Side-chain swaps in a minibinder against a Paraglaciecola DUF3019 domain-containing protein

Target sequence: MFFKRQLIGMFLLFYGVSLSSNAQQELIGESSLLVQPNKCVALNQGRDCFAKIMVSWRQSTENDYCLFVKVVERPPLLIKCWDSVNQAQWEYEFQSAMDGHFILMEKSSDKVLASATIQVSWLYKANTRKRRWRLF

Starting binder, 63 residues: NEKEIIIEILEEIIEYLIEIMEEMIEEIEENNPDGEEAEEQIEEIEKIFFYIITYLVNIIEAL

Here is the predicted structure of the unmutated complex.
């Protein structure tokens, strides 16, 4: 009986925090690109990690924009374009054994407007699970 | 101190998720030794579990 009252209190605090976070549309500077999460975890070093990421960006001017992802030793990959907008949110399925560098560009130019990185990490160094001291 | 307790709980959940995932993969391999259909199922299971594990790791890092 006592635990239900304590759990309700903790649940309300957690719920309130979620509501506060939901009202924020912000532009950090005049251009921004945000990738969440910004760490993608694989089981072992050298294996692909899998992450569903939310890509969010904002620009001060309505225009045509494209998002690229660059992984070491691979050519830049065009992943999405938007026409006549100044912001977007879009879900991307990231799969890679190496870090990803996201680059937002204006469609008509080669200028980098914003960038963000997703870092690949692993739980185990070799193909072993014995020790977990290196989650990060 | 409270952050450390939360982190320990989250790390235990990650370990448990990996154990469940490996048991599911072992069962698939035992029931389908041909390998081709099993490989697709195993990759999908790994993807789903690591979507969750990646999220948990990012929570830990934010604490």
């Amino acid at each position: 009986m006592f635990f239900k009252r304590q759990l309700i209190g903790m649940f309300l605090l957690f719920y309130g925090v979620s509501l506060s976070s939901n009202a924020q549309q912000e532009l950090i500077g005049e251009s921004s690109l945000l990738v969440q999460p910004n760490k993608c975890v694989a089981l072992n070093q050298g294996r692909d990690c899998f992450a569903k990421i939310m890509v969010s960006w904002r620009q001060s001017t309505e225009n045509d924009y494209c998002l690229f992802v660059k992984v070491v030793e691979r050519p830049p990959l065009l992943i999405k374009c938007w026409d006549s907008v100044n912001q977007a949110q879009w879900e991307y399925e990231f799969q890679s054994a190496m870090d990803g560098h996201f680059i937002l560009m204006e469609k008509s130019s080669d200028k980098v407007l914003a960038s963000a990185t997703i870092q690949v990490s692993w739980l185990y160094k070799a193909n072993t699970r014995k020790r977990r001291w290196r989650l990060f | 101190n409270e952050k450390e307790i939360i982190i320990e709980i989250l790390e235990e959940i990650i370990e448990y998720l990996i154990e469940i995932m490996e048991e599911m993969i072992e069962e698939i391999e035992e029931n389908n030794p041909d390998g081709e259909e099993a490989e697709e199922q195993i990759e999908e299971i790994e993807k789903i579990f690591f979507y969750i594990i990646t999220y948990l790791v990012n929570i830990i890092e934010a604490l």

The site combines target strands, carrying K39, V41, R47 and F50, with target loops, carrying L43, L123 and Y124. Binder helix 2 lies along the strands, with hydrophobic contacts in the middle and a salt bridge toward each end, while helix 1 meets the loops. All structures and outcomes here are computed predictions, and no binding has been measured. Below, residues belong to the binder unless marked as the target's, and each variant is compared with the working design, the best one so far.

I14M+Y51I+E61D is predicted to diminish binding greatly. On helix 2, Y51 lies against target F50, A51 and K52, whereas isoleucine only grazes the first of these. D61 keeps the salt bridge to target K39, but the binder shifts and helix 1 loses several loop contacts. Either loss could contribute.

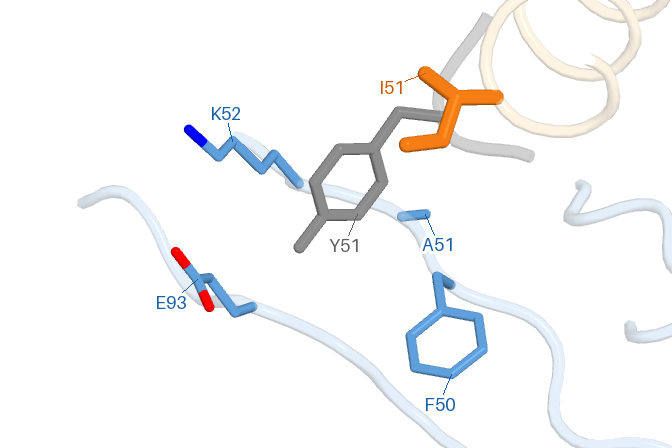
Y51I beside target F50, A51, K52 and E93, with the old side chain gray, the new one orange and target residues blue. The close-ups each come from a single predicted structure, whose polar contacts are dashed; the text counts only contacts that most of the models share.

I18Q+E43R+I53R is a far poorer predicted binder, with no reliable placement on the target. I18 ordinarily rests on target L43, L123, Y124 and R129, a largely hydrophobic patch that may suit polar glutamine badly. I53R also brings a charge near target V41 and L123.

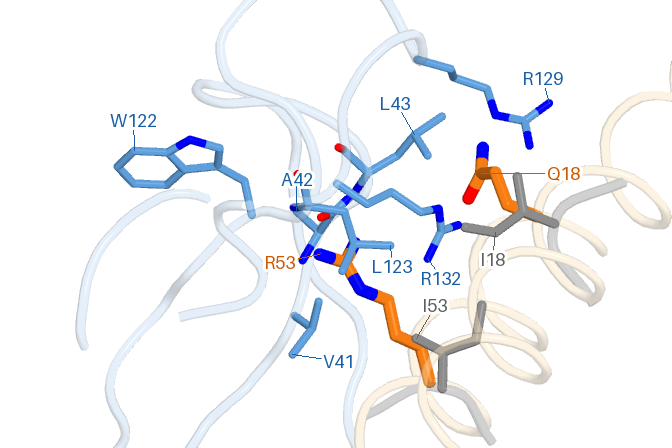
I18Q and I53R laid onto the earlier pose, near target V41, L43 and L123.

E22L+K47R+T54N is predicted to boost binding and becomes the working design. Midway along helix 2, T54 hydrogen-bonds to the backbone of target V41. Asparagine keeps that bond, adds one to the backbone of target F50, and fits against target C40 and A51, so its longer amide plausibly ties the strands to the helix. R47 stays on target F50, and L22 trades a salt bridge with target R129 for contact with target K130.

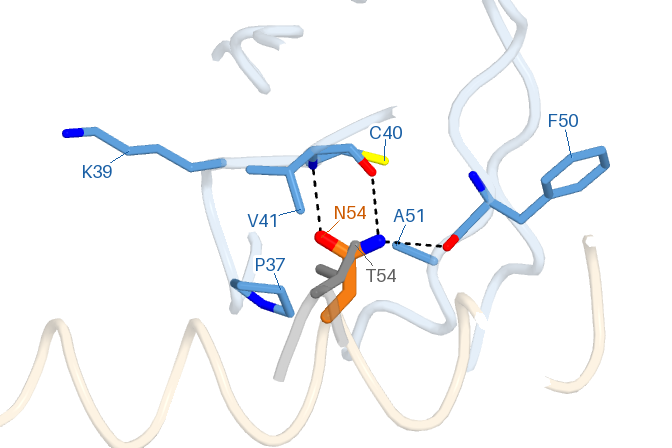
T54N with target C40, V41, F50 and A51.

With M21I+E29D+F50W, predicted affinity is much lower. Tryptophan meets the same target residues as phenylalanine, including V41, L43 and L123, but the binder moves, and position 21 loses a faint touch on target L43. The larger ring may fit awkwardly, though the contacts do not explain so large a drop.

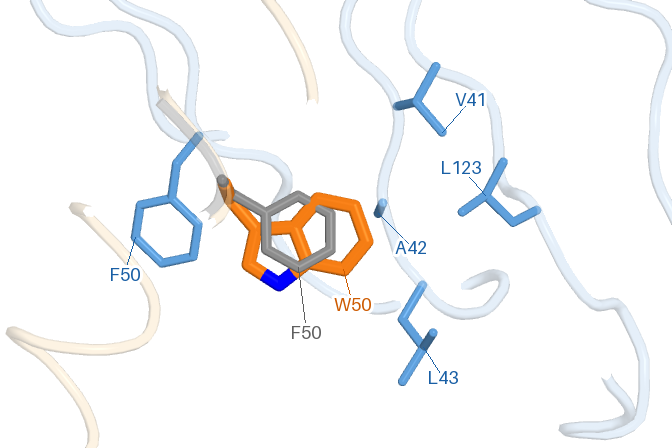
F50W among target V41, A42, L43 and L123, with the old binder laid onto the new pose.

L22Y+R47W+N54V is expected to reduce affinity sharply, and no dependable complex emerges. Valine cannot make the side-chain hydrogen bonds that N54 offers the target backbone. That is a likely cause, although the two new bulky rings may also interfere.

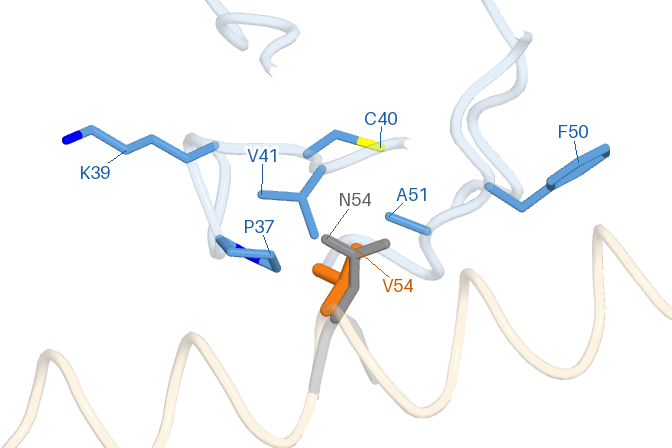
N54V laid onto the earlier pose, beside target C40, V41, F50 and A51.

E43R+I53R+V57H is predicted to be very damaging, leaving the binder's position uncertain. In the working design, E43 hydrogen-bonds to target Q95 and V57 leans on target V41. Arginine at 53 and histidine at 57 would put polar groups around that hydrophobic valine, probably a poor match.

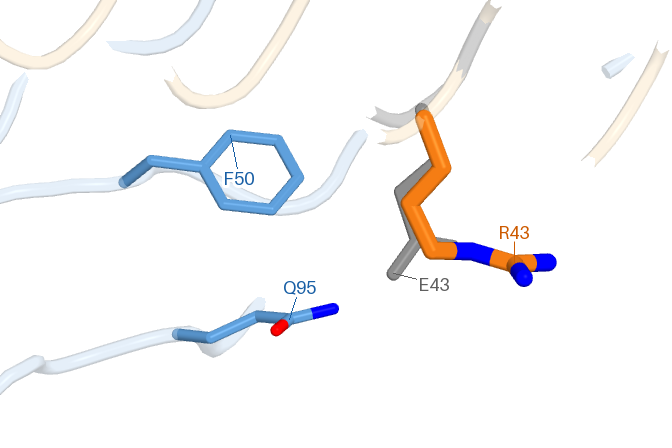
E43R laid onto the earlier pose, near target F50 and Q95.

L22V+E46H+Y51F is a poorer predicted binder. F51 retains all of tyrosine's partners, suggesting that the hydroxyl is unnecessary for that packing. H46 replaces the salt bridge to target R47 with a hydrogen bond and packing, and V22 loses target K130. New helix 1 contacts with target L43 and W133 apparently do not compensate.

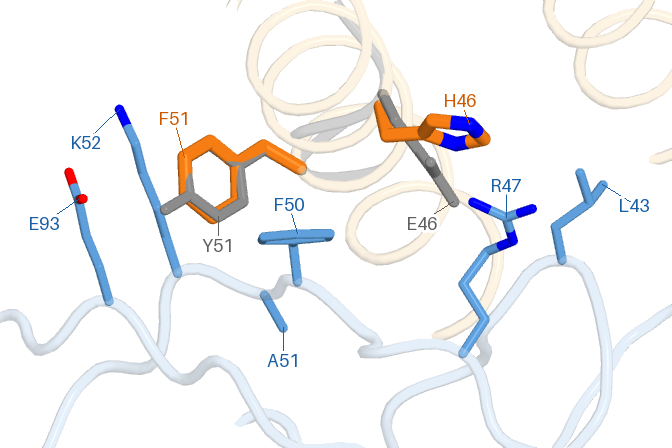
Y51F and E46H with target R47, F50, K52 and E93, with the old binder laid onto the new pose.

Predicted affinity is far lower for I18E+E46K+R47M, which finds no convincing docking position. Glutamate at 18 would face the hydrophobic target L43 and L123, while lysine at 46 would confront the positive target R47. Both placements look unfavorable, and their effects cannot be separated from that of R47M.

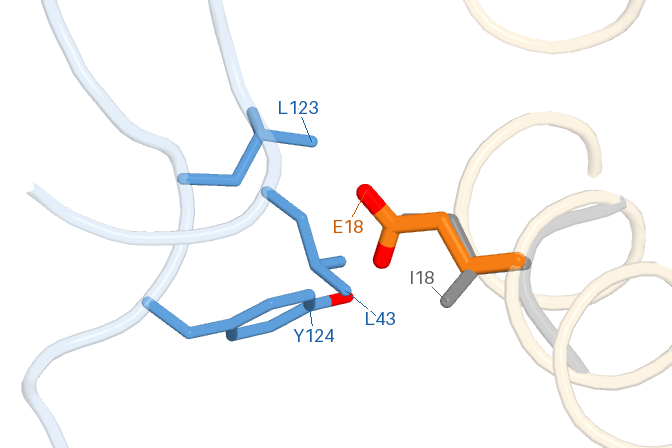
I18E laid onto the earlier pose, facing target L43, L123 and Y124.

E19I+E46K+E61Y is predicted to diminish binding severely. K46 now sits close to target R47, turning an attraction into a likely repulsion, and Y61 touches target K39 without pairing with its charge. Position 19 stays off the interface, so losing the salt bridges at both ends is the simplest explanation.

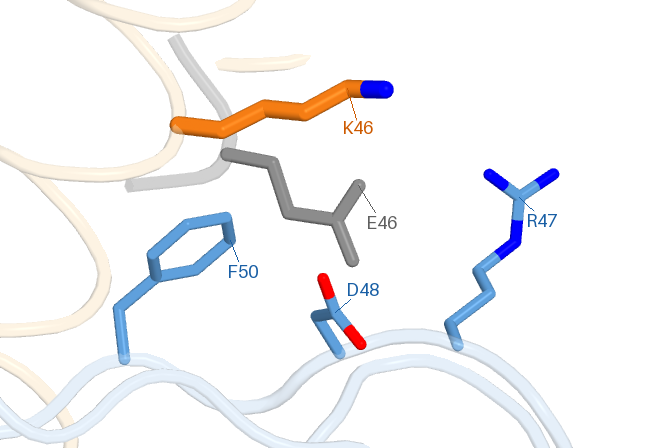
E46K beside target R47, D48 and F50.

I18V+E26D+F50Y is a much poorer predicted binder and has no trustworthy bound arrangement. F50 nestles among target V41, A42, L43 and L123, where an added hydroxyl could be buried without a partner. Valine also shortens the side chain facing the target loops, while E26 has no steady contact to lose.

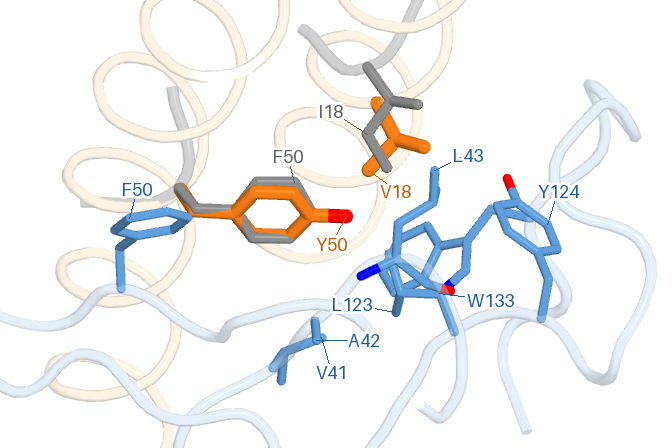
F50Y and I18V with target V41, L43, L123 and Y124.

L22I+E43R+E46Q is expected to reduce affinity substantially. R43 and Q46 still lie against target F50, but the hydrogen bond to target Q95 and the salt bridge to target R47 disappear, and I22 leaves the interface. Glutamine is about the size of glutamate, which hints that charge matters at 46.

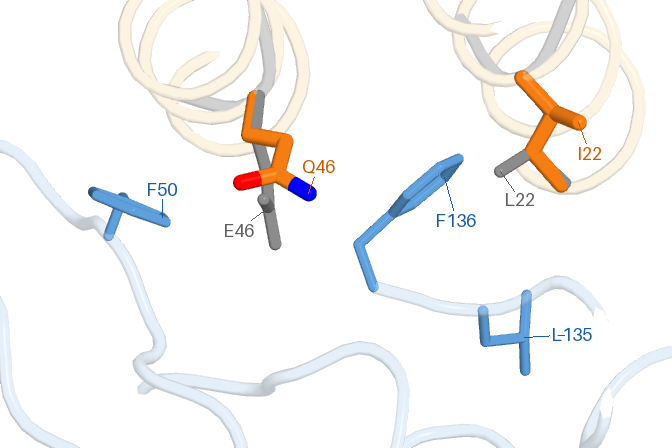
E46Q and L22I with target F50, L135 and F136, with the old binder laid onto the new pose.

E26L+E29M+F50Y is predicted to be highly damaging, again without a well-defined complex. Neither helix 1 glutamate steadily touches the target in the working design. Suspicion therefore falls once more on tyrosine in the hydrophobic patch, although it is not tested alone.

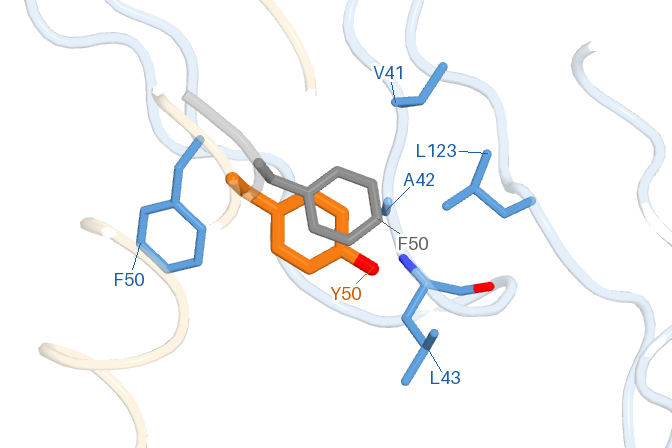
F50Y among target V41, A42, L43, F50 and L123.

For I14W+E43K+E46I, predicted affinity is much lower. W14 reaches target L123 and W133, but K43 lets go of target F50 and Q95, and I46 can only rest against target R47. V57 also slips off target V41. The extra packing on helix 1 seems unable to offset these helix 2 losses.

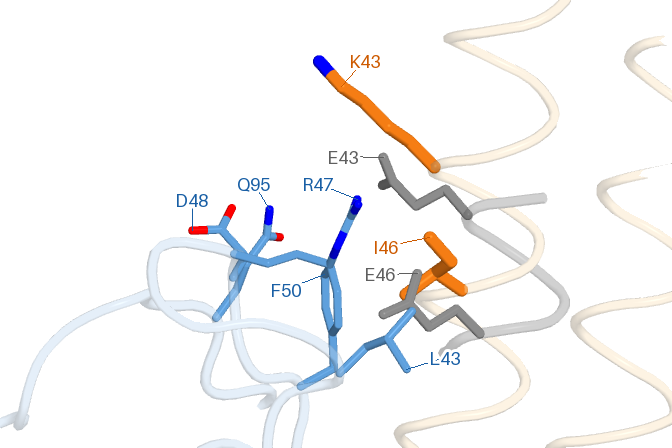
E46I and E43K near target R47, F50 and Q95.

I18V+E43Q+V57L is expected to enhance affinity and is carried forward as the working design. The longer L57 keeps target V41 and reaches target L135. V18 retains only target Y124, and Q43 gives up the hydrogen bond to target Q95. As the binder resettles, however, L22 meets target L43 and E39 forms a salt bridge with target R47. The gain may come from this new seating as a whole.

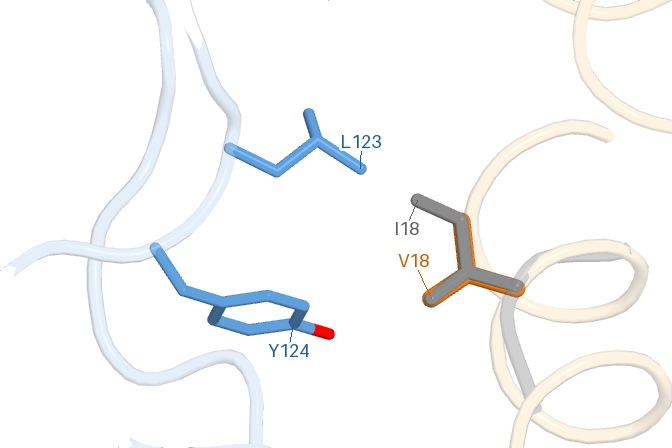
I18V beside target L123 and Y124, with the old binder laid onto the new pose.

N1H+F50L+Y51I is predicted to be tolerated, with about the same binding, and is not kept. L50 loses target V41, L43 and L123 but holds target A42 and gains target F50. I51 exchanges target A51 for target E93, and H1 makes no steady contact. A new salt bridge from binder R47 to target E93 may balance the lost packing.

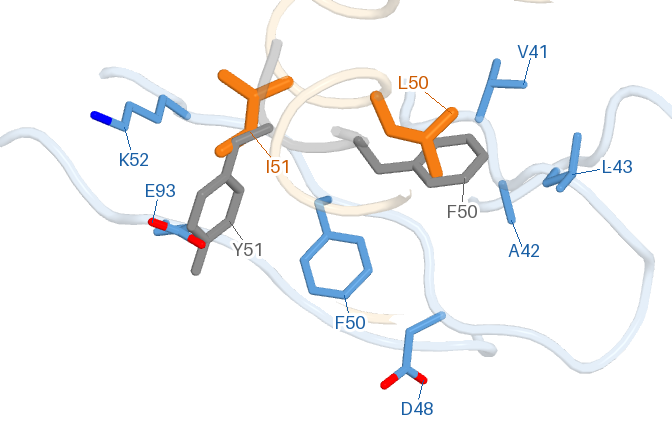
F50L and Y51I with target A42, F50, K52 and E93.

I42T+E46L+E61V is predicted to diminish binding. L46 lies against target L43, R47 and F50 but has no charge to offer, and V61 loses target K39 altogether. Position 42 only brushes target R47 either way. Hydrophobic contact appears an inadequate substitute for the salt bridges.

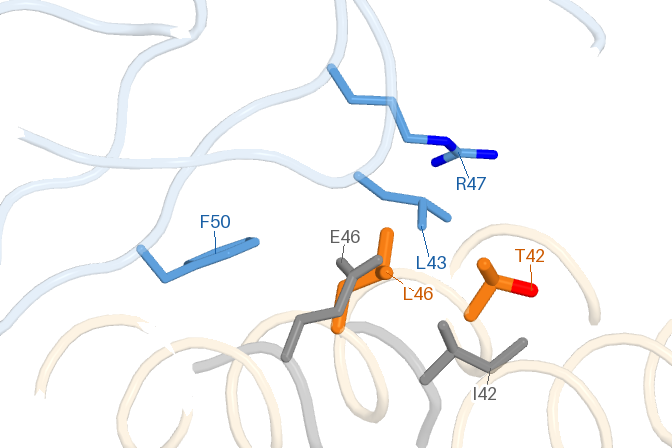
E46L and I42T near target L43, R47 and F50.

E11D+E39Q+R47D is a far poorer predicted binder that cannot be placed with confidence. E39Q removes a charged partner of target R47, and R47D puts a short acid where binder arginine stretches over target F50. Either could matter more than the swap at 11, which only skims target F136.

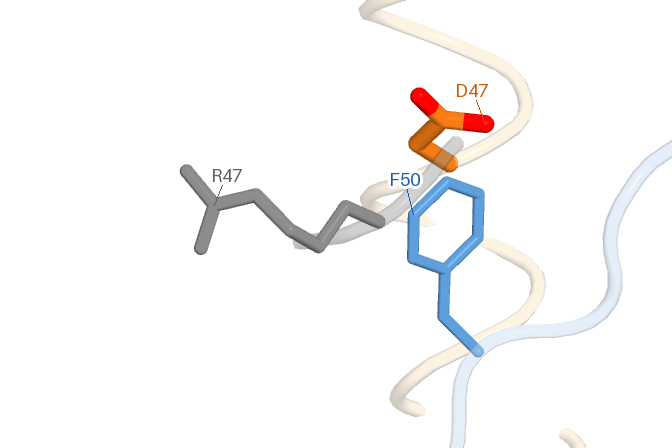
Binder R47D beside target F50.

With L22V+E27R+L57Y, predicted affinity is essentially unchanged, and the working design stands. Position 22 moves from target L43 to target R129, Y57 keeps target V41 but loses target L135, and position 27 stays clear of the target. V18 picks up target L123, perhaps making up the difference.

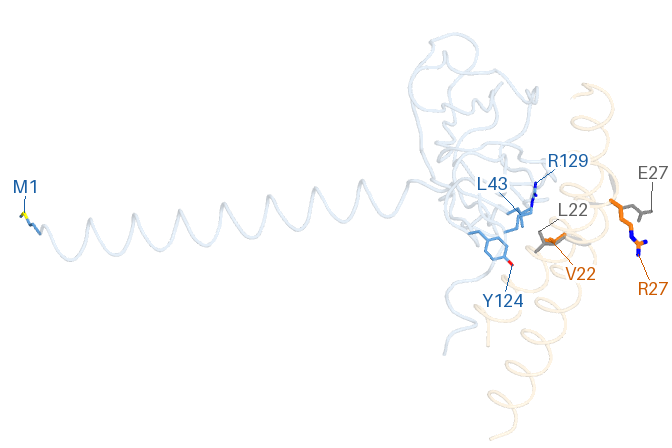
L22V and E27R with target L43, Y124 and R129.

The best design overall carries I18V+E22L+E43Q+K47R+T54N+V57L. It is a far better predicted binder than the start, with a confidently modelled interface.

Final sequence: NEKEIIIEILEEIIEYLVEIMLEMIEEIEENNPDGEEAEEQIQEIERIFFYIINYLLNIIEAL

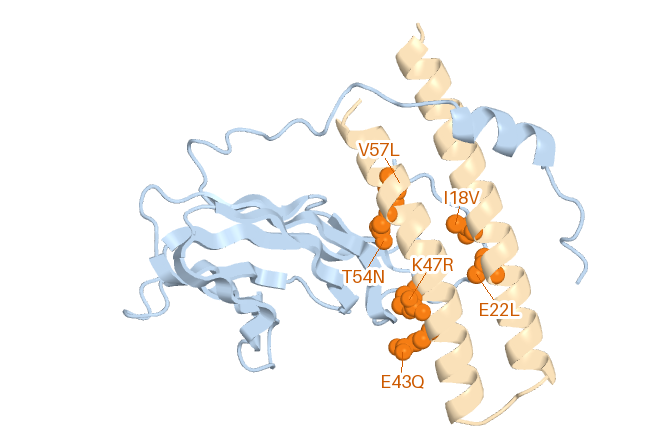
The whole final complex, with the target pale blue, the binder pale orange and side chains that differ from the start as orange spheres.

The predictions favor a helix 2 with a hydrophobic center and acidic ends, though every inference rests on swaps made in groups. In the center, F50 covers target V41, A42, L43 and L123, while Y51 and R47 rest on target F50, and L57 spans target V41 and L135. N54 supplies an amide that bonds to the target backbone. At the ends, E39 and E46 pair with target R47, and E61 with target K39. On helix 1, modest aliphatic side chains at 18 and 22 meet target Y124 and L43, and E29 pairs with target R129.

There is some latitude: leucine at 50 with isoleucine at 51 is tolerated in the final background, as is tyrosine at 57, and position 43 need not be acidic. The predictions disfavor variants that remove the acid at 46, put a positive charge at 43 or 53, make 18 polar, replace N54 with valine or R47 with aspartate, or enlarge F50 to tyrosine or tryptophan.